# Nanobody substitutions against an eL8/eL30/eS12/Gadd45 domain protein

The target is a ribosomal protein eL8/eL30/eS12/Gadd45 domain-containing protein from the TACK group.

Target sequence: MSVVKKIEDVLPVISRTGKIVFGRNNVLWALKYEPNKIKLILLSKNTPPGLEEEISKILSRKELPIKVLKSRKSNLELGSLCRRPHSVSVVAIYDFGSAPLDEEVLNV

Starting nanobody, numbered sequentially along the chain: QVQLQESGGGLVQPGGSLRLSCAASGSIDENSRMGWYRQPPGKQREWVATIFFFGVSVYADSVKGRFAISRDNAKNTVYLQMNDLKPEDTAVYYCNAFNGDGGSWGQGTQVTVSS

Folding the sequences together gives this model.
Amino acid sequence: MSVVKKIEDVLPVISRTGKIVFGRNNVLWALKYEPNKIKLILLSKNTPPGLEEEISKILSRKELPIKVLKSRKSNLELGSLCRRPHSVSVVAIYDFGSAPLDEEVLNV
Amino acid sequence: QVQLQESGGGLVQPGGSLRLSCAASGSIDENSRMGWYRQPPGKQREWVATIFFFGVSVYADSVKGRFAISRDNAKNTVYLQMNDLKPEDTAVYYCNAFNGDGGSWGQGTQVTVSS
């Protein structure tokens, strides 16, 4: 099972028991001001190209060792997995909470 | 840890072209990203270009349209095609990869653009 699939499967648990930040403005703010708290960034299948480029440039310019994954889920599906009534194009995960994940998911 | 080895640097005239290669030894995660940075004489290292496994390539404004980054996953190699080179492109170019345990850096390859 791919790392992306494992994250998708447990994203509702992460959302409920862990800590995530989602949406363009919140994730860009987190990258600017508290990037060391971010464990992983997940992009929706249809993340706007401008947002992808902006995130990628910040990561590169700041040399941030944050893993970025691209989901096969749409922004609507990702919003549902995050238990939100709206679309979610980007998620920054700070804390996996009670999600049953191993070191493989964290790219070990 | 992944070890990175850059090659392809050299002396070139303004307007010329060079192709840099970065070969990775060891296992590269399919979800890694790789990139190029450069350090001009007397200046801090600056970002040049990054390629993500999912196909996104991004460039610093100063090189956009002149440089192209590409990746050959079968060879664990990243390339930087540098066209229309200018004296301000003179720098040591470093390859970088983020894979699993954080970042790895190569030792650098010198590019000198001079008439």

However plausible they seem, all structures and binding effects here were computed, not measured.

## Round 1: Y59->S + G100->N

Predicted affinity decreased with Y59->S + G100->N. In CDR2, position 59 only grazed target K57 with either side chain. In CDR3, G100 had brushed target N107, whereas asparagine lay against target K67 and hydrogen-bonded to it. The contacts did not explain the decline, and the starting design remained the parent sequence.

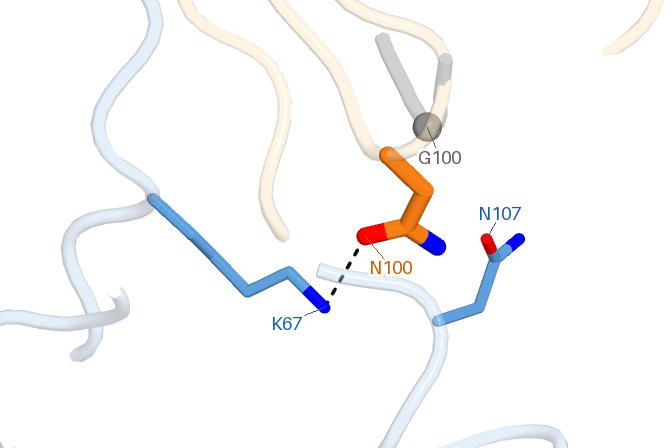
G100->N near target K67 and N107, with the old side chain gray, the new one orange and target residues blue. Dashes in these pictures mark polar contacts in a single prediction; the description keeps to bonds found in a majority of the models.

## Round 2: V58->T + D101->Y

The V58->T + D101->Y variant was predicted to bind more tightly and became the parent sequence. In CDR2, V58 had rested on target helix residues E53, S56 and K57. Threonine, similar in shape but bearing a hydroxyl, kept the first two contacts and hydrogen-bonded to S56. In CDR3, Y101 packed against target N107, which aspartate had hardly reached, and binder G100 gained a backbone-to-backbone hydrogen bond with target P65. Either substitution could have supplied the benefit.

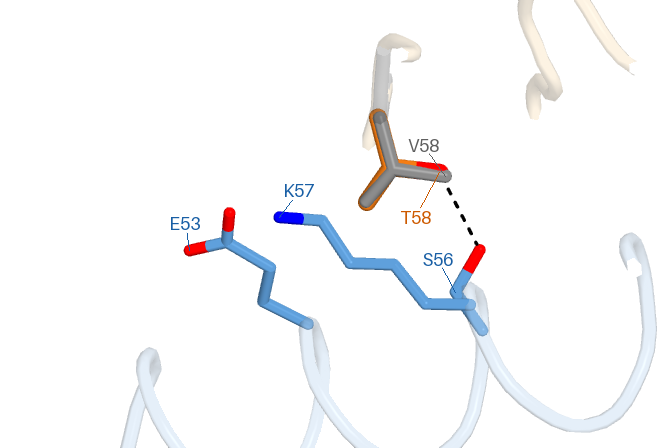
V58->T beside target E53, S56 and K57.

## Round 3: R33->G

R33->G ranked far worse and was discarded. This CDR1 arginine had lain against target L59 and hydrogen-bonded to the backbone of target loop residues L64 and I66. With glycine, the model could not place the nanobody reliably, suggesting that a side chain reaching this loop anchored the complex.

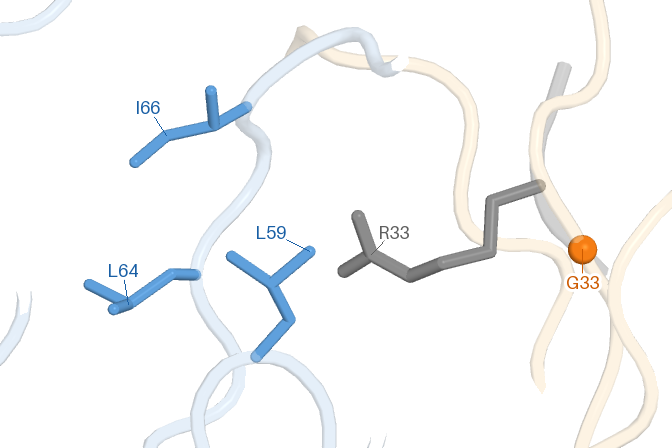
R33->G with target L59, L64 and I66.

## Round 4: F54->W

F54->W increased predicted affinity and was carried forward. The CDR2 phenylalanine had contacted target strand residues L43, V68 and K70. Tryptophan covered V68, L69 and K70 and hydrogen-bonded to target E52. Its larger ring probably suited the site by offering both a broad nonpolar face and an NH donor for the neighboring acid.

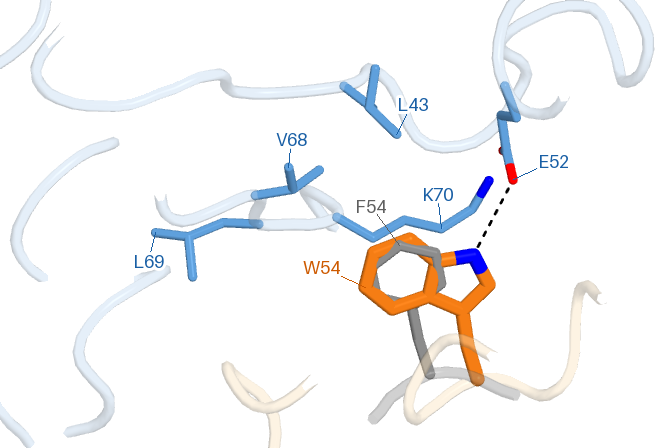
F54->W among target L43, E52, V68, L69 and K70.

## Round 5: S32->D

S32->D left predicted affinity about the same and was not kept. In CDR1, serine had made no lasting contact, while aspartate met target K67 and V68 and hydrogen-bonded to the V68 backbone. Binder Y101, however, lost its contact with target N107, which may have offset any gain.

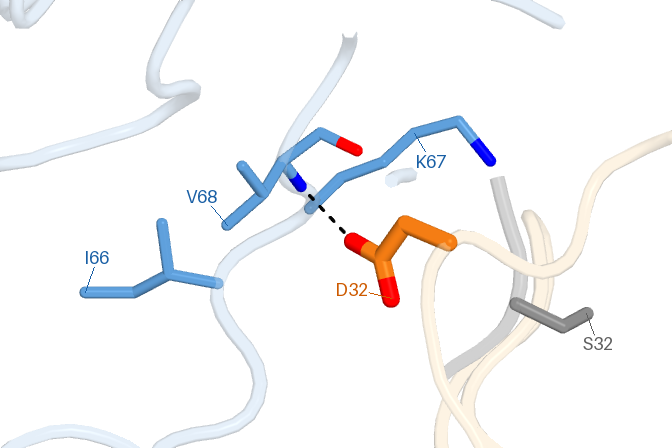
S32->D near target I66, K67 and V68.

## Round 6: F98->L + G100->N

With F98->L + G100->N, the ranking hardly moved, and the parent sequence stayed. In CDR3, F98 had packed against target P65, whereas leucine only skimmed target L64, P65 and I66. N100 remained peripheral like the glycine, lightly touching target K67 and N107 without the hydrogen bond of round 1. The aromatic ring at 98 appeared dispensable.

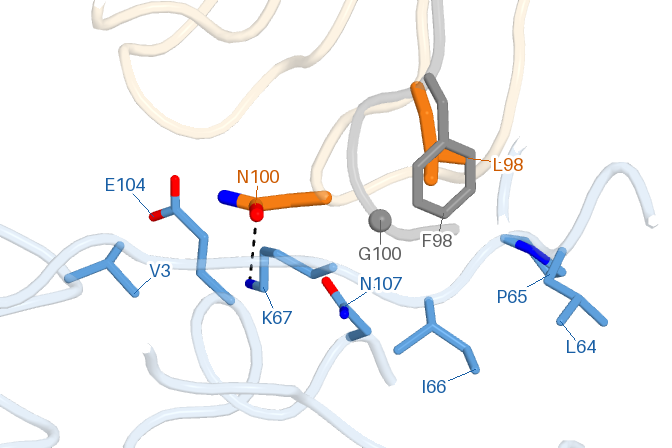
F98->L + G100->N near target L64, P65, I66, K67 and N107.

## Round 7: E30->S

E30->S was predicted to bind about as well as the parent sequence and was set aside. The CDR1 glutamate had only brushed target S2, V3 and V4, and serine made no consistent contact. This edge of the interface apparently contributed little.

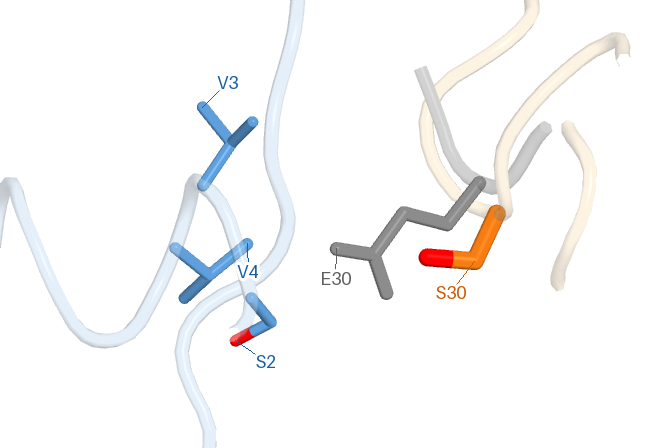
E30->S beside target S2, V3 and V4.

## Round 8: T50->I + F52->I

By the model, T50->I + F52->I was far less likely to bind, so both CDR2 substitutions were dropped. T50 had hydrogen-bonded to target S60, and F52 had bridged target S56 and V68. The variant had no dependable binding pose. Isoleucine offers neither a hydroxyl nor a flat ring, so either loss, or both, could have been responsible.

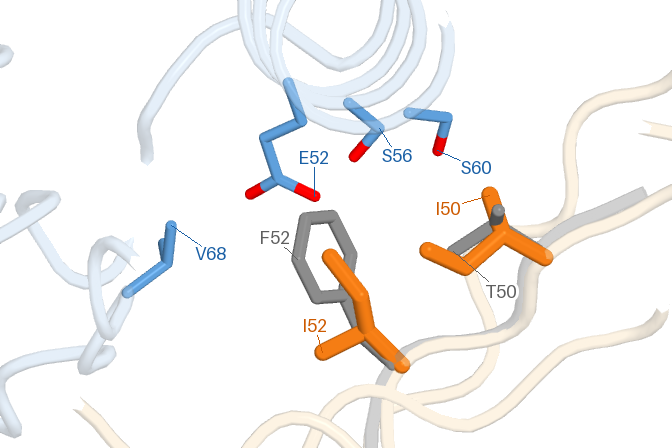
T50->I + F52->I with target E52, S56, S60 and V68.

## Round 9: R33->N + T58->V

Predicted affinity fell sharply with R33->N + T58->V, and the pair was rejected. No convincing complex formed in the model. Valine could not reproduce the T58 hydrogen bond to target S56, and asparagine was probably too short to replace R33 at target L59, L64 and I66. Because the starting design had tolerated V58, position 33 was the likelier cause, though this round did not isolate it.

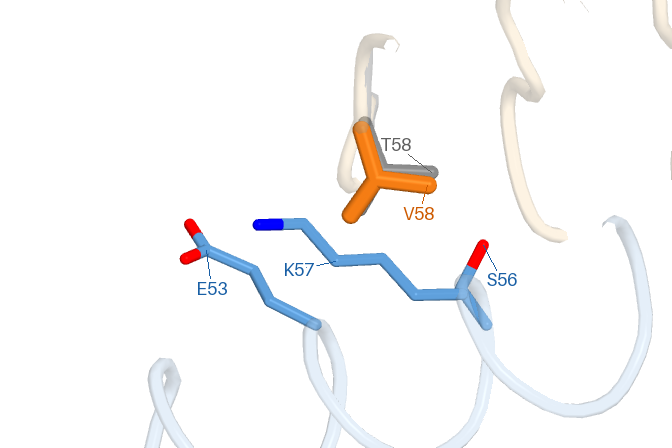
T58->V near target E53, S56 and K57, with the variant laid onto the earlier design's pose.

## Round 10: W54->K + F98->I

W54->K + F98->I ranked worse and was not adopted. Lysine gave up the tryptophan's hydrogen bond to target E52 and its packing on target V68, L69 and K70, and brought a positive charge close to target R72. I98 preserved the contact with target P65, and binder T58 gained one with target K57. Lost packing and repulsion at 54 offered the more plausible explanation.

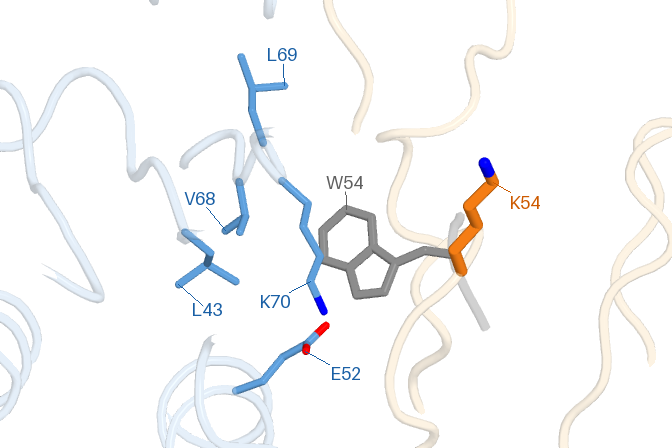
W54->K among target L43, E52, V68, L69 and K70.

## Round 11: W54->E

The W54->E variant was predicted to bind much more weakly, so tryptophan stayed. Glutamate held none of its contacts with target E52, V68, L69 or K70. Neighboring binder F53 picked up target L69 and K70 but did not make up the loss. With both charges having fared poorly, the site seemed to favor a large aromatic surface.

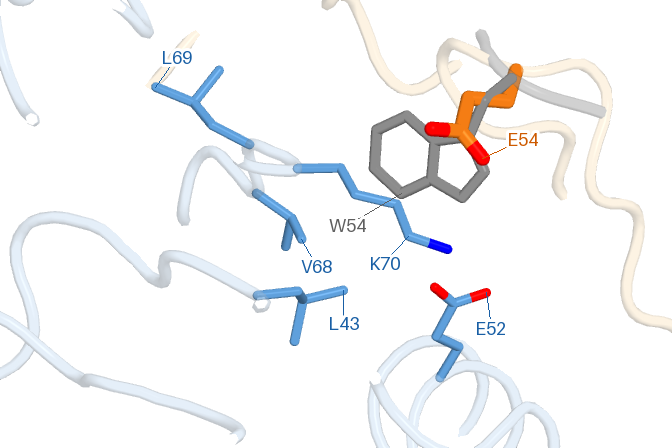
W54->E with target L43, E52, V68, L69 and K70.

## Round 12: R33->Y

R33->Y ranked level with the parent sequence, which kept its arginine. Tyrosine reproduced the packing on target L59 and the hydrogen bonds to the target backbone at L64 and I66, and it also reached target V68. A positive charge was therefore apparently unnecessary. Reach, bulk and a well-placed polar group seemed to matter more.

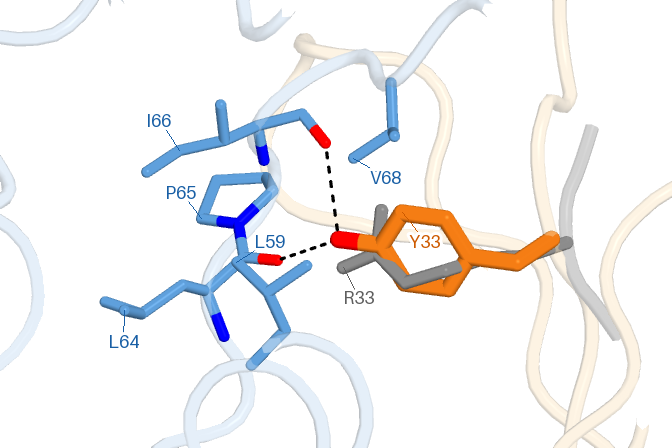
R33->Y beside target L59, L64, P65, I66 and V68.

## Round 13: G100->S + Y101->N

Predicted affinity was essentially unchanged by G100->S + Y101->N, and neither was retained. Where glycine had grazed target P65 and K67, serine hydrogen-bonded to the backbone of target V108. N101 exchanged the tyrosine's packing on target N107 for a hydrogen bond to that residue's backbone. At the target's probably exposed C-terminus, such bonds may merely have replaced bonds to water.

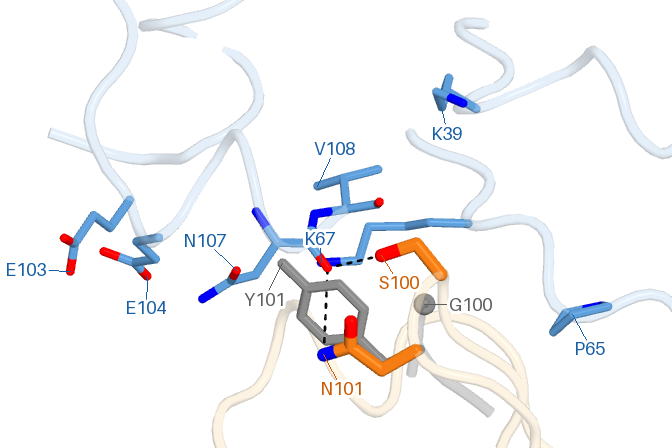
G100->S + Y101->N near target P65, K67, N107 and V108.

## Round 14: F52->V

F52->V decreased predicted affinity and was discarded. Phenylalanine had spanned target S56 and V68, whereas valine only just reached target E52. Being hydrophobic was evidently insufficient, probably because filling the space between the target's helix and strand took the length and breadth of the ring.

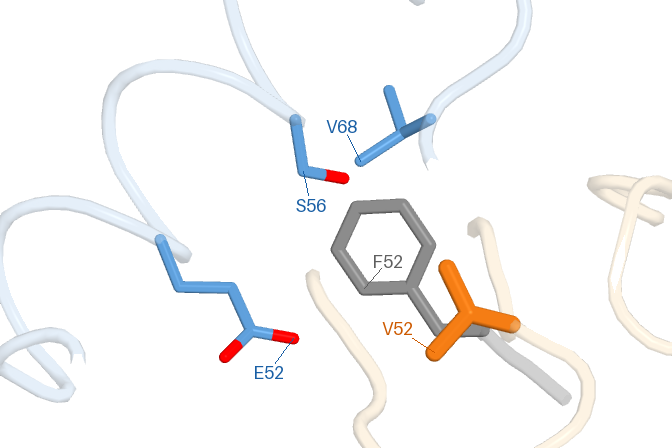
F52->V with target E52, S56 and V68.

## Round 15: N31->R + G102->A

By the model, N31->R + G102->A was about as likely to bind as the parent sequence, which stayed in place. In CDR1, N31 had rested on target K67 and L69. Arginine extended this to target V3 and V108 but placed its positive charge near that of K67, while binder D29 came close to the similarly acidic target E104. Repulsion may have canceled the added packing. Position 102 in CDR3 only skimmed target P65, before and after.

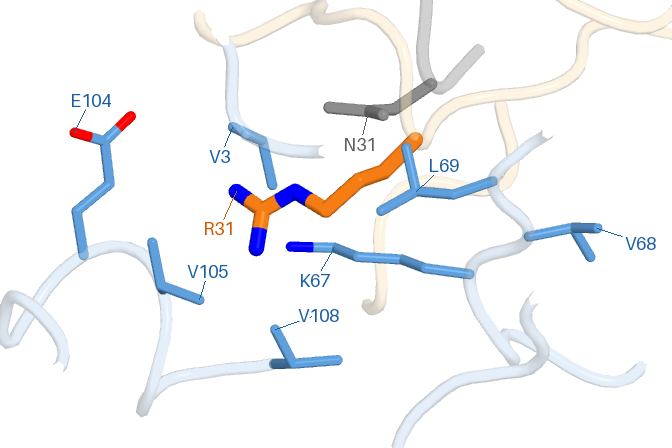
N31->R near target V3, K67, L69, E104 and V108.

## Round 16: R33->K + G100->V

R33->K + G100->V was predicted to bind more weakly and was dropped. Lysine kept the charge and the contact with target L59 but lost the hydrogen bonds to the target backbone at L64 and I66. V100 lost the glycine's light contacts with target P65 and K67, and binder Y101 no longer packed on target N107. The missing backbone bonds were a plausible cause, since tyrosine had kept them and held its rank, but valine may also have contributed.

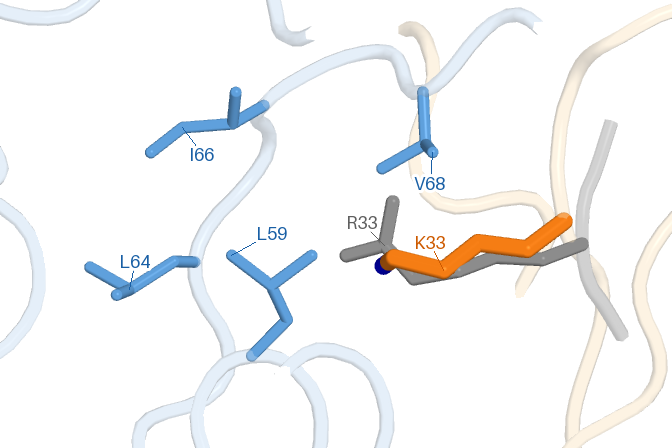
R33->K beside target L59, L64, I66 and V68.

## Round 17: F52->S + V56->H

The ranking was far worse for F52->S + V56->H, and neither CDR2 substitution was kept. F52 had packed against target S56 and V68, and V56 against target E52. The variant could not be positioned with confidence. Losing the ring at 52 probably contributed, as round 14 suggested, while the effect of histidine could not be separated.

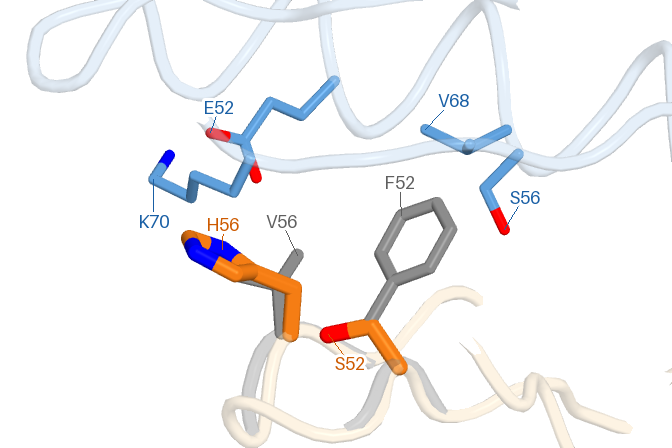
F52->S + V56->H near target E52, S56, V68 and K70, with the variant laid onto the earlier design's pose.

## Round 18: F53->D + F98->L

F53->D + F98->L made little difference to predicted affinity and was not carried forward. Position 53 in CDR2 had no stable target contact with either side chain. L98 again traded packing on target P65 for glancing contacts with target L64, P65 and I66. A new salt bridge between binder D61 and target K57 brought no net gain.

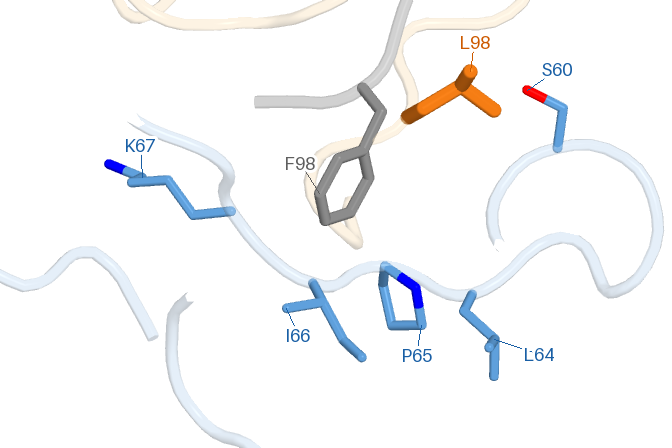
F98->L with target S60, L64, P65, I66 and K67.

## Round 19: F98->V + G103->L

Predicted affinity increased with F98->V + G103->L, and the variant became the parent sequence. Valine maintained the packing on target P65 with a smaller side chain. Also in CDR3, G103 had made no sustained contact, whereas leucine lay against target E63, presumably along its nonpolar stem. Binder Y101 lost its contact with target N107. The new packing may explain the gain, but neither substitution was tested alone.

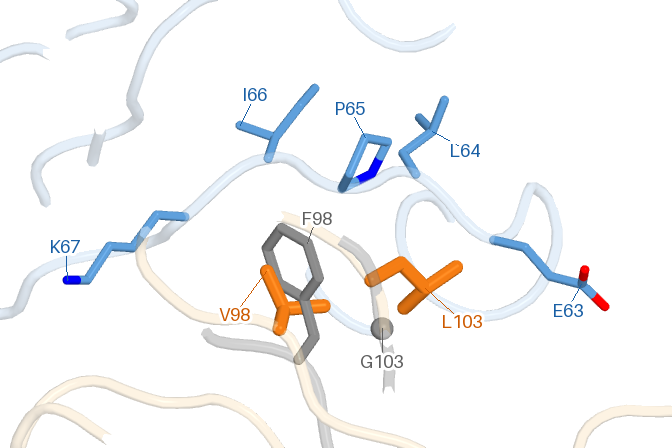
F98->V + G103->L near target E63, L64, P65, I66 and K67.

## The resulting design

The best design carried F54->W, V58->T, F98->V, D101->Y and G103->L. It ranked far better than the starting nanobody, and its interface was predicted with confidence.

Final sequence: QVQLQESGGGLVQPGGSLRLSCAASGSIDENSRMGWYRQPPGKQREWVATIFFWGVSTYADSVKGRFAISRDNAKNTVYLQMNDLKPEDTAVYYCNAVNGYGLSWGQGTQVTVSS

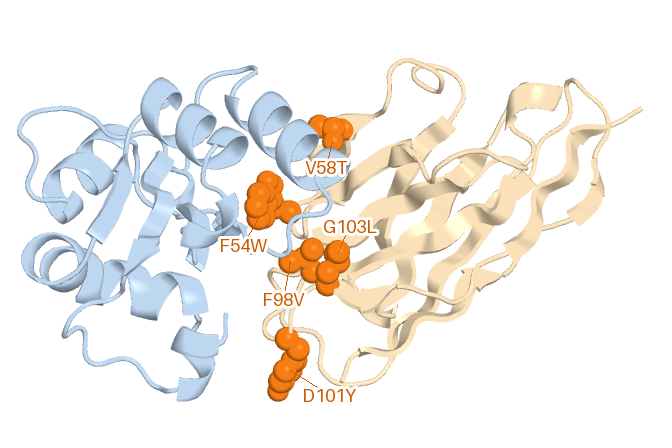
The whole final complex, with the target pale blue, the binder pale orange and side chains that differ from the start shown as orange spheres.

## What the predictions favored

The clearest preferences were at binder positions 33, 52 and 54. Position 33 favored a long side chain that could pack on target L59 and hydrogen-bond to the target backbone at L64 and I66, as arginine and tyrosine did. Position 52 favored phenylalanine between target S56 and V68. Position 54 favored tryptophan, covering the target strand from V68 to K70 and bonding to target E52.

Around these, the best model used the hydroxyls of binder T50 and T58 at target S60 and S56, and the nonpolar V98 and L103 at target P65 and E63, though none was tested alone. It also kept two salt bridges, binder D29 to target K67 and binder R45 to target E63. The untested framework aromatics Y37, W47 and W105 lay along target K57 to E63.

The predictions argued against short side chains or lysine at 33, smaller side chains at 52 and either charge at 54. Additional polar contacts from binder positions 32 and 100 came with no net predicted gain.